# Side-chain substitutions in a minibinder against a clostridial DUF4176 protein

The site on this DUF4176 domain-containing protein from Clostridia poses a mixed chemical problem. Nonpolar side chains lie among exposed backbone groups and charged helical residues, so a binder must cover greasy surface without stranding polar atoms. All structures and outcomes here come from a predictive model, and real binding may differ.

Target sequence: MFTGVLPIGSVVLLKNSTKKLMIIGFAQVSANDPDKVYDYVGCVFPEGFIGPDQTFLFDSHQVEKIFAVGYQDEEQMSFKTRVDEALAEIRRKESETQNEKE

Starting binder, 81 residues: DLSKVNGIKKIELDKDGKTAKVIVKSGDKIYELKVKSKKKLTSENAIVQKEGKDLILYLINVDGELIEIKTSEIKDIKLLQ

Backbone model:
Amino acid sequence: MFTGVLPIGSVVLLKNSTKKLMIIGFAQVSANDPDKVYDYVGCVFPEGFIGPDQTFLFDSHQVEKIFAVGYQDEEQMSFKTRVDEALAEIRRKESETQNEKE
Amino acid sequence: DLSKVNGIKKIELDKDGKTAKVIVKSGDKIYELKVKSKKKLTSENAIVQKEGKDLILYLINVDGELIEIKTSEIKDIKLLQ
């Protein structure tokens, strides 16, 4: 089973959406909820980055279809390891914080 | 032998899109991995993921799904260089 983040440049379709997104970044928070860290930030495909108002935060479980995966080399694989570890730690801390509040 | 792979260099699909020749470089060596899929593949790009000493290939089919292929299960591996 594939685990962790897809490379930047990957093109996906989210559940309940008809507009494809291209992955351009990782591990960001919404201005509306600073406690929520998302796996990805994407821009609209094929338009690309046309401004910060046209970027979308989402998690891996929201992906319905993958049309293409981005470029992968040793540098990307090393970066993926770091991002996956950071997100896993964030998810662990989110679980602990939720349990402590309850 | 495949422990130094750092990505997929090339994918060649057959006429029906269900057989792929995946070219990878591991160190100074280049290998051809021949793999089959039940559904047609839609892309000539793919990614790899290391799980311990194992290498896992992920290809994309017509439904937009990642198809997992464990290289330990591939019987048709050819050293090209």

Substitutions are always in the binder, and residues of its partner are marked "target".

## 1. I47→H and L66→F

With I47→H and L66→F, computed binding goes down. In strand 4, H47 keeps the isoleucine's contacts with target F2, P7, V69 and Q72 and adds a hydrogen bond to the last. In strand 6, F66 reaches target L6 as well as F2 and I66. Binder V48 loses target M77, however, and burying a polar imidazole may be costly.

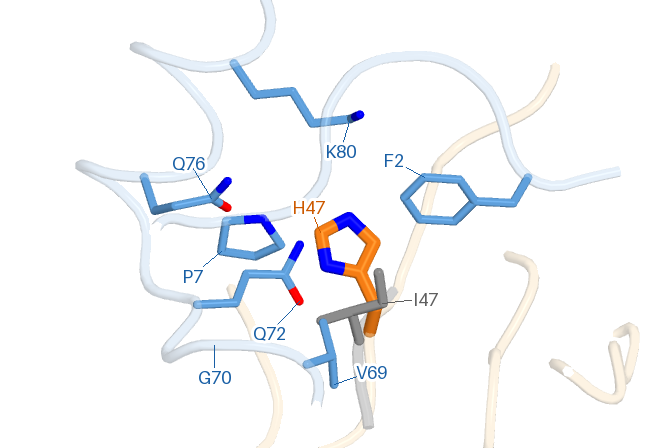
I47→H near target F2, P7, V69 and Q72, with the old side chain gray, the new one orange and target residues blue. Throughout, dashed lines are the polar contacts of just the one model drawn; the discussion ignores those that don't recur across predictions.

## 2. N45→I and V48→L

Computed binding falls with N45→I and V48→L. Loop residue 45, which only grazed target V69, now rests on target I66 and F67. L48 keeps its backbone bond to target Q72 but leaves target M77. New backbone bonds from binder residues 5–7 apparently fail to offset this and other losses, including binder Q49's hydrogen bond to target T3.

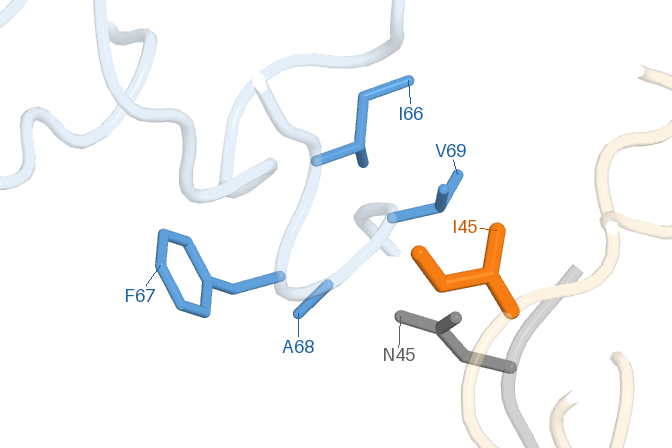
N45→I beside target I66 to V69, with the old binder laid onto the new pose.

## 3. L66→A and E68→V

The strand 6 pair L66→A and E68→V sends computed binding sharply down, leaving no reliable pose. Alanine is probably too short to cover target F2 and I66 as leucine does, and valine cannot reproduce the glutamate's hydrogen bond to the target M1 backbone.

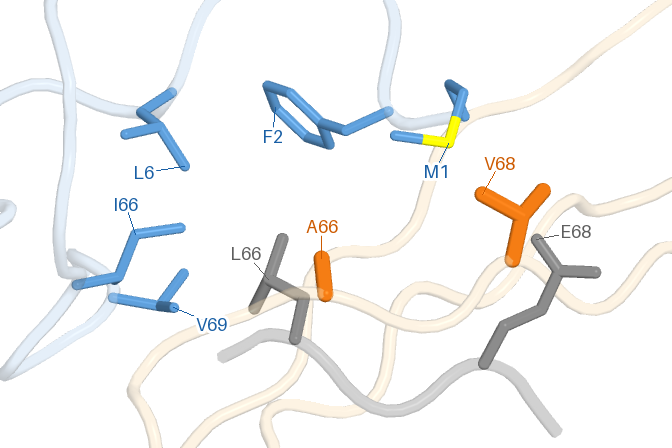
L66→A and E68→V with target M1, F2, L6, I66 and V69.

## 4. N6→H and Q49→R

N6→H with Q49→R lowers computed binding greatly, and the binder's placement becomes uncertain. Loop residue N6 lay against target E74, while Q49 touched target F2 and hydrogen-bonded to target T3. Arginine's longer, charged side chain may fit poorly there.

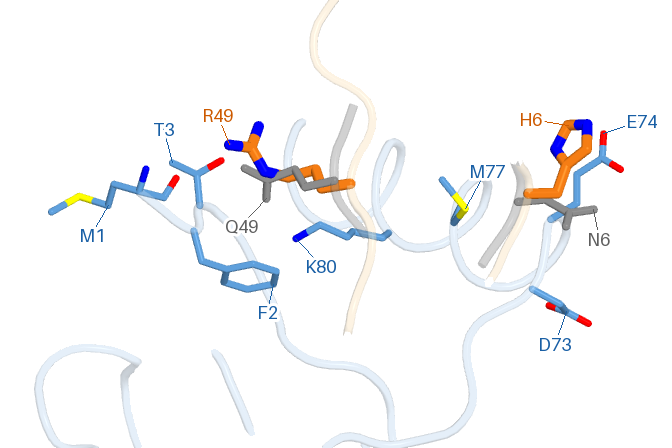
Q49→R and N6→H near target F2, T3 and E74, with the variant laid onto the earlier pose.

## 5. V48→Y and E68→V

A large drop in computed binding follows V48→Y and E68→V. No dependable complex emerges. Tyrosine may crowd the helical target M77 that valine touched, but the variant also gives up E68's bond to target M1, as variant 3 did.

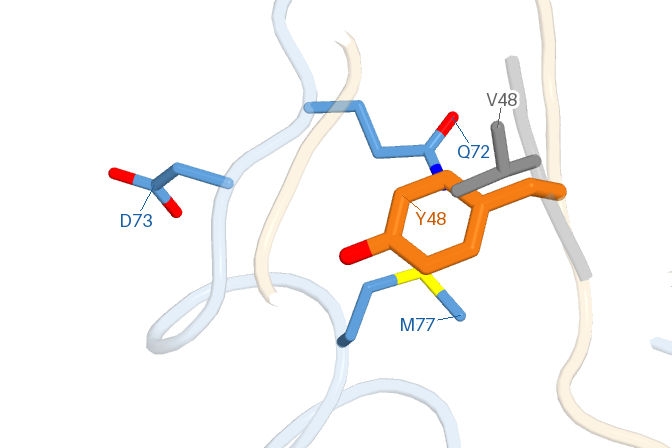
V48→Y with target Q72, D73 and M77.

## 6. N45→M and I47→W

For N45→M and I47→W, computed binding goes far down. Both enlarge side chains near target V69, which N45 skimmed and I47 packed against. Without a trustworthy pose, the cause cannot be assigned to either.

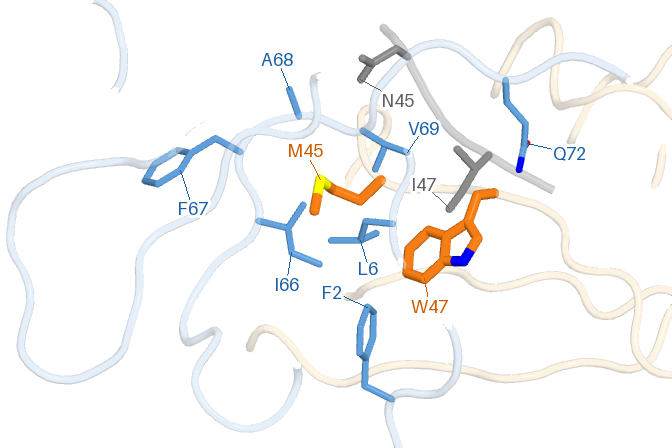
I47→W and N45→M near target F2, L6, V69 and Q72.

## 7. N45→I and D63→Q

Computed binding declines steeply with the loop substitutions N45→I and D63→Q. I45 gains packing on target A68 and V69, Q63 stays as marginal to target K65 as aspartate was, and binder I47 loses target Q72. These modest changes do not explain so large a decline.

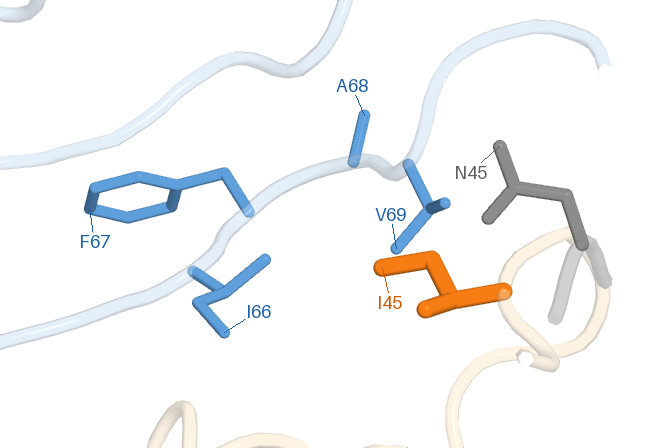
N45→I with target I66, F67, A68 and V69.

## 8. N6→L and A46→S

N6→L and A46→S bring computed binding down markedly. L6 touches target E74 and M77 but lacks the earlier backbone bond to E74, and binder V48 loses target M77. Residue 46, formerly almost out of contact, gains a backbone bond to target Q72. Leucine may merely displace existing packing on the helix.

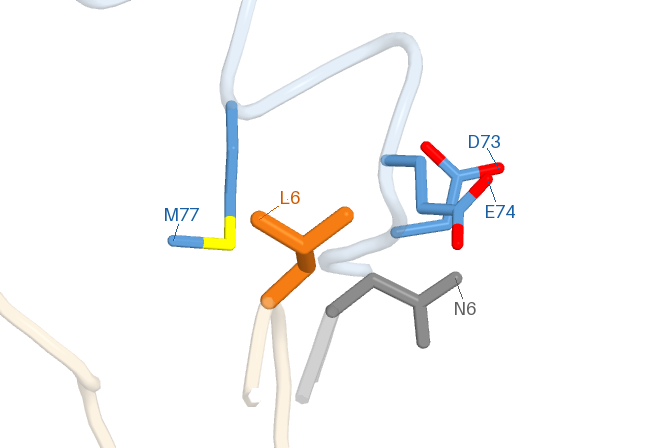
N6→L with target D73, E74 and M77.

## 9. N6→Q and A46→M

Pairing N6→Q with A46→M reduces computed binding. Q6 still lies against target E74, again without the backbone bond, and M46 reaches target V69 no better than alanine. Asparagine may favor the loop shape that presents this bond. The starting binder remains the best design so far.

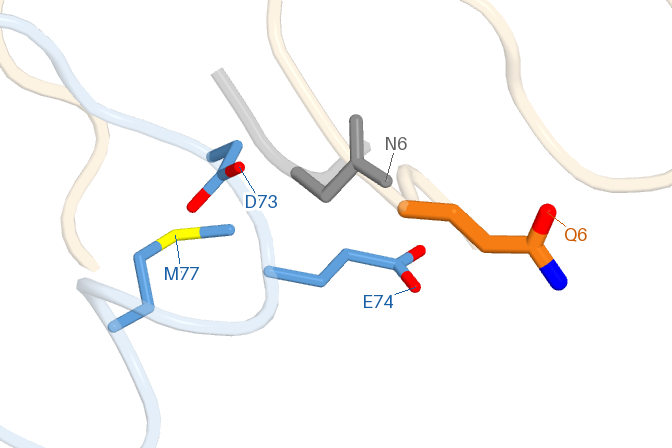
N6→Q with target D73, E74 and M77.

## 10. N45→T and Q49→Y

Computed binding is much lower with N45→T and Q49→Y, and no convincing pose is found. N45 had little contact to lose here. A rigid tyrosine ring at 49, like arginine earlier, may be unable to match glutamine's hydrogen bonding to target T3.

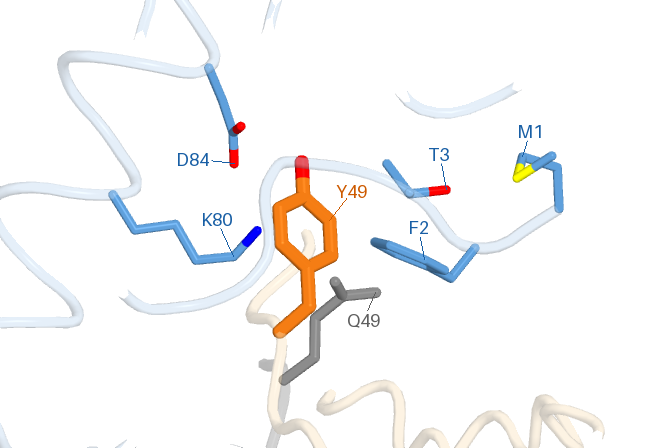
Q49→Y with target M1, F2, T3, K80 and D84.

## 11. E51→D and I60→D

E51→D with I60→D drives computed binding far down and leaves the docking unresolved. E51 only brushed target M1, whereas I60, in strand 5, covered target I66 and A68. The cost of stripping water from a carboxylate against that nonpolar surface is the likelier cause.

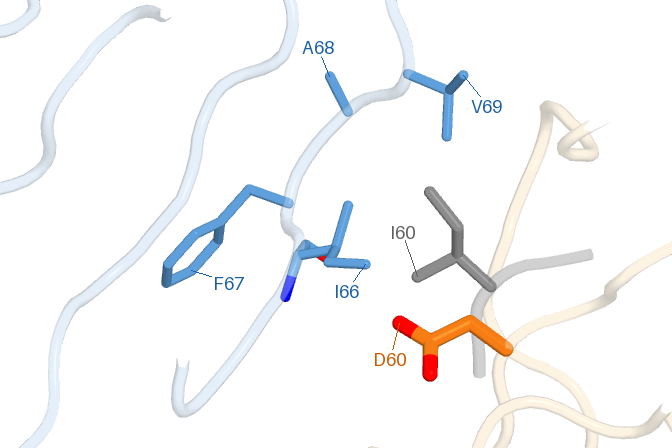
I60→D with target I66, F67, A68 and V69.

## 12. I60→V and L66→F

With I60→V and L66→F, computed binding goes up. V60 keeps target I66 but releases A68, while F66 extends from target F2 and I66 to L6 and V69. Binder N45 now packs against target A68 and V69 and hydrogen-bonds to the backbone of target F67 and V69.

The smaller valine may make room for the ring, although variant 1 shows that F66 does not guarantee a gain. Both substitutions carry forward in the best design so far.

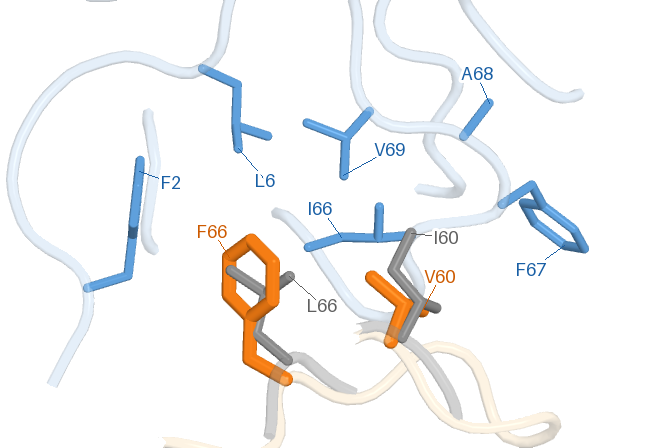
L66→F and I60→V with target F2, L6 and I66 to V69.

## 13. N45→H and V48→E

N45→H and V48→E cut computed binding severely, with no credible pose. Histidine probably cannot duplicate the asparagine's bonds to the target backbone, and glutamate brings charge to where valine met the nonpolar target M77.

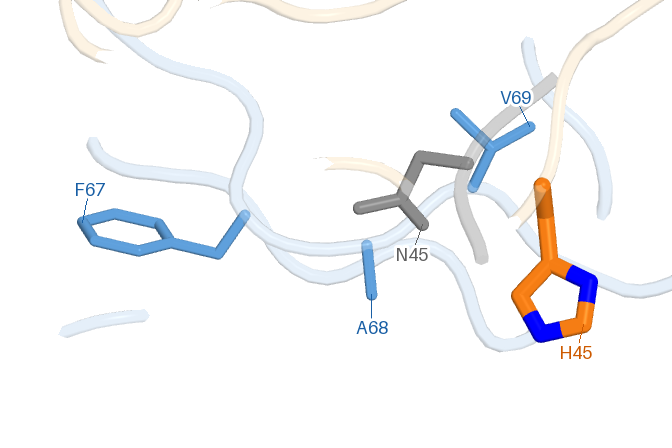
N45→H near target F67, A68 and V69, with the variant laid onto the earlier pose.

## 14. G7→Y and I47→L

Computed binding goes down with G7→Y and I47→L. Leucine preserves the isoleucine's contacts. Y7 reaches target D73 where glycine made little contact, but neighboring binder N6 loses its backbone bond to target E74. Replacing glycine may restrict this loop.

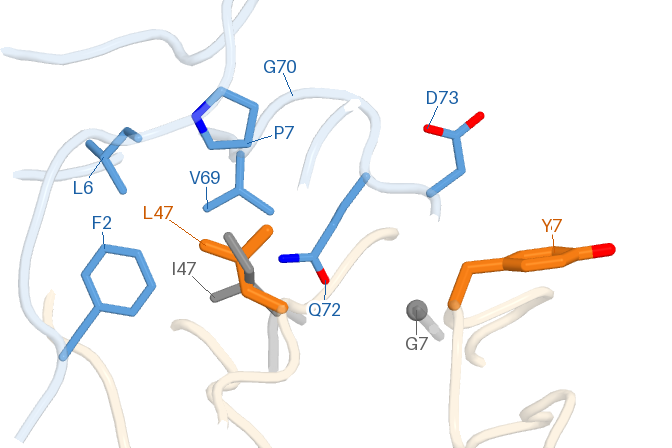
I47→L and G7→Y near target F2, P7, V69, Q72 and D73.

## 15. I47→F and Q49→R

After I47→F and Q49→R, computed binding drops heavily and the complex is poorly defined. Phenylalanine stays nonpolar at the patch around target F2 and V69, while arginine removes the amide that bonded to target T3. Its recurrence from variant 4 casts suspicion on R49 without isolating it.

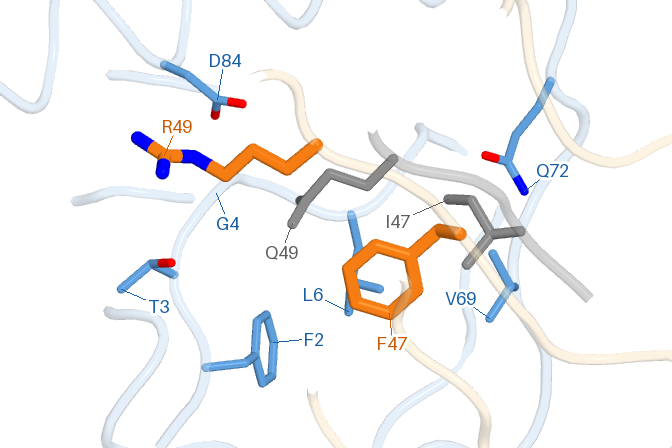
I47→F and Q49→R near target F2, T3, V69 and D84.

## 16. A46→H and I47→W

With A46→H and I47→W, computed binding rises, and the binder shifts on the target. W47 retains target F2 and V69 and trades P7 and Q72 for L6 and I66. H46, replacing a barely engaged alanine, takes over the backbone bond to target Q72 from binder V48. Binder N6 leaves target E74, while binder Q49 gains hydrogen bonds to target K80 and D84.

The broad indole plausibly suits this nonpolar cluster. Since W47 also appeared in variant 6, its value seems to depend on its neighbors. Both substitutions join the best design so far.

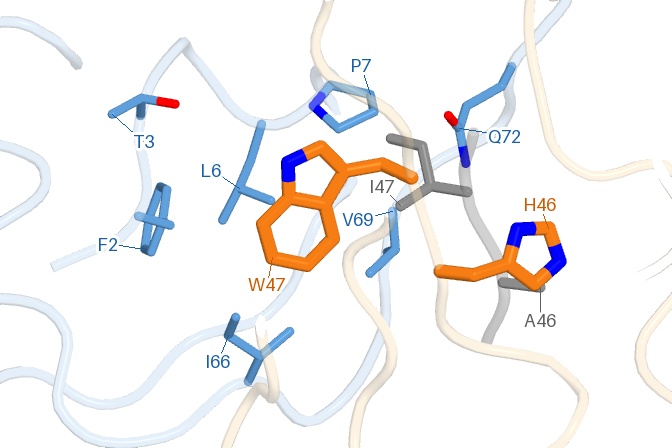
I47→W and A46→H near target F2, L6, I66, V69 and Q72.

## 17. V48→A and Q49→N

Shortening two strand 4 residues, V48→A and Q49→N, lowers computed binding. Position 48 is peripheral before and after. N49 hydrogen-bonds to target T3 but loses target K80 and D84, suggesting that glutamine's extra methylene is needed to reach the helix.

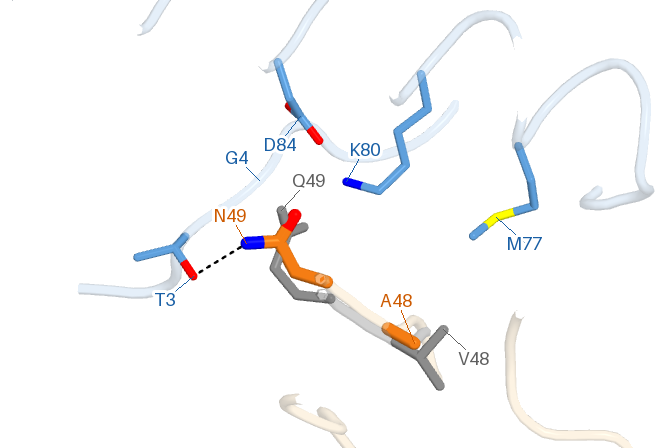
Q49→N and V48→A with target T3, G4, M77, K80 and D84.

## 18. H46→R and E51→D

Computed binding falls a long way with H46→R and E51→D, and no pose is well supported. Aspartate may be too short for the hydrogen bond that E51 now makes to target T3. H46 bonds to target Q72 through its backbone, so the contacts say little about arginine's effect.

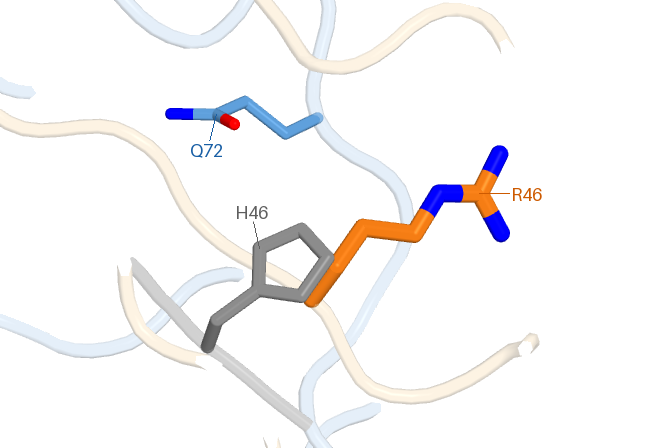
H46→R with target Q72.

## 19. D63→N and F66→W

D63→N with F66→W takes computed binding down substantially. Residue 63 loses its faint contact with target K65. W66 keeps target F2, exchanges M1 for V69 and hydrogen-bonds to the target I66 backbone. The binder moves, breaking the bonds from its N45 to target F67 and its H46 to target Q72. A second indole may overfill the patch occupied by W47.

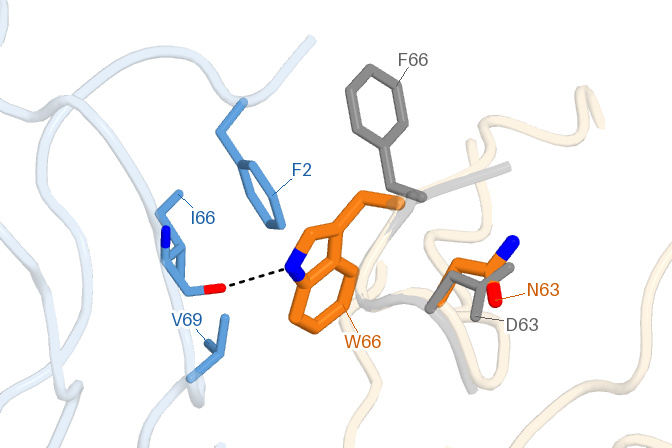
F66→W and D63→N near target F2, I66 and V69, with the old binder laid onto the new pose.

## What the predictions favor

The best design overall is variant 16, carrying A46→H, I47→W, I60→V and L66→F. Its modelled interface is confident, and its computed binding is far above that of the starting binder.

Final sequence: DLSKVNGIKKIELDKDGKTAKVIVKSGDKIYELKVKSKKKLTSENHWVQKEGKDLILYLVNVDGEFIEIKTSEIKDIKLLQ

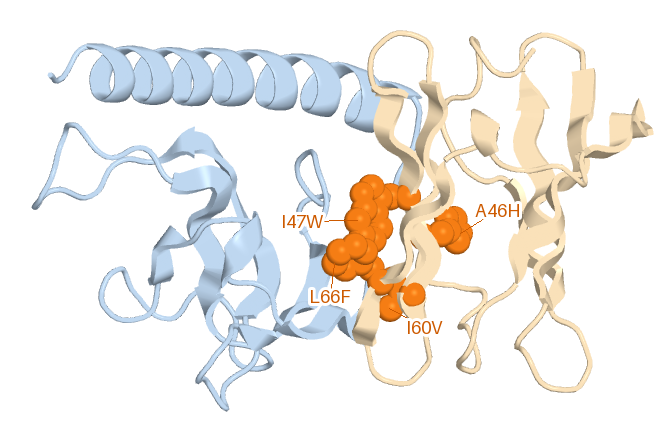
The final complex, with the target pale blue, the binder pale orange and side chains that differ from the start as orange spheres.

The predictions favor nonpolar coverage of target M1, F2, L6, I66 and V69, shared among binder W47, F66, Y58 and a compact V60. Polar groups of suitable length surround this core: binder N45 bonds to the backbone of target F67 and V69, Q49 reaches target K80 and D84, and E51 and Y58 engage target T3. Backbone bonds from binder H46 to target Q72 and binder G64 to target I66 complete the interface.

Because substitutions came in pairs, individual preferences remain inferences. The predictions argue against charge at binder positions 48 and 60, replacing N45 or Q49, shortening E51, and either alanine or tryptophan at 66. They favor aromatic bulk where neighboring residues can accommodate it and the surrounding hydrogen bonds stay within reach.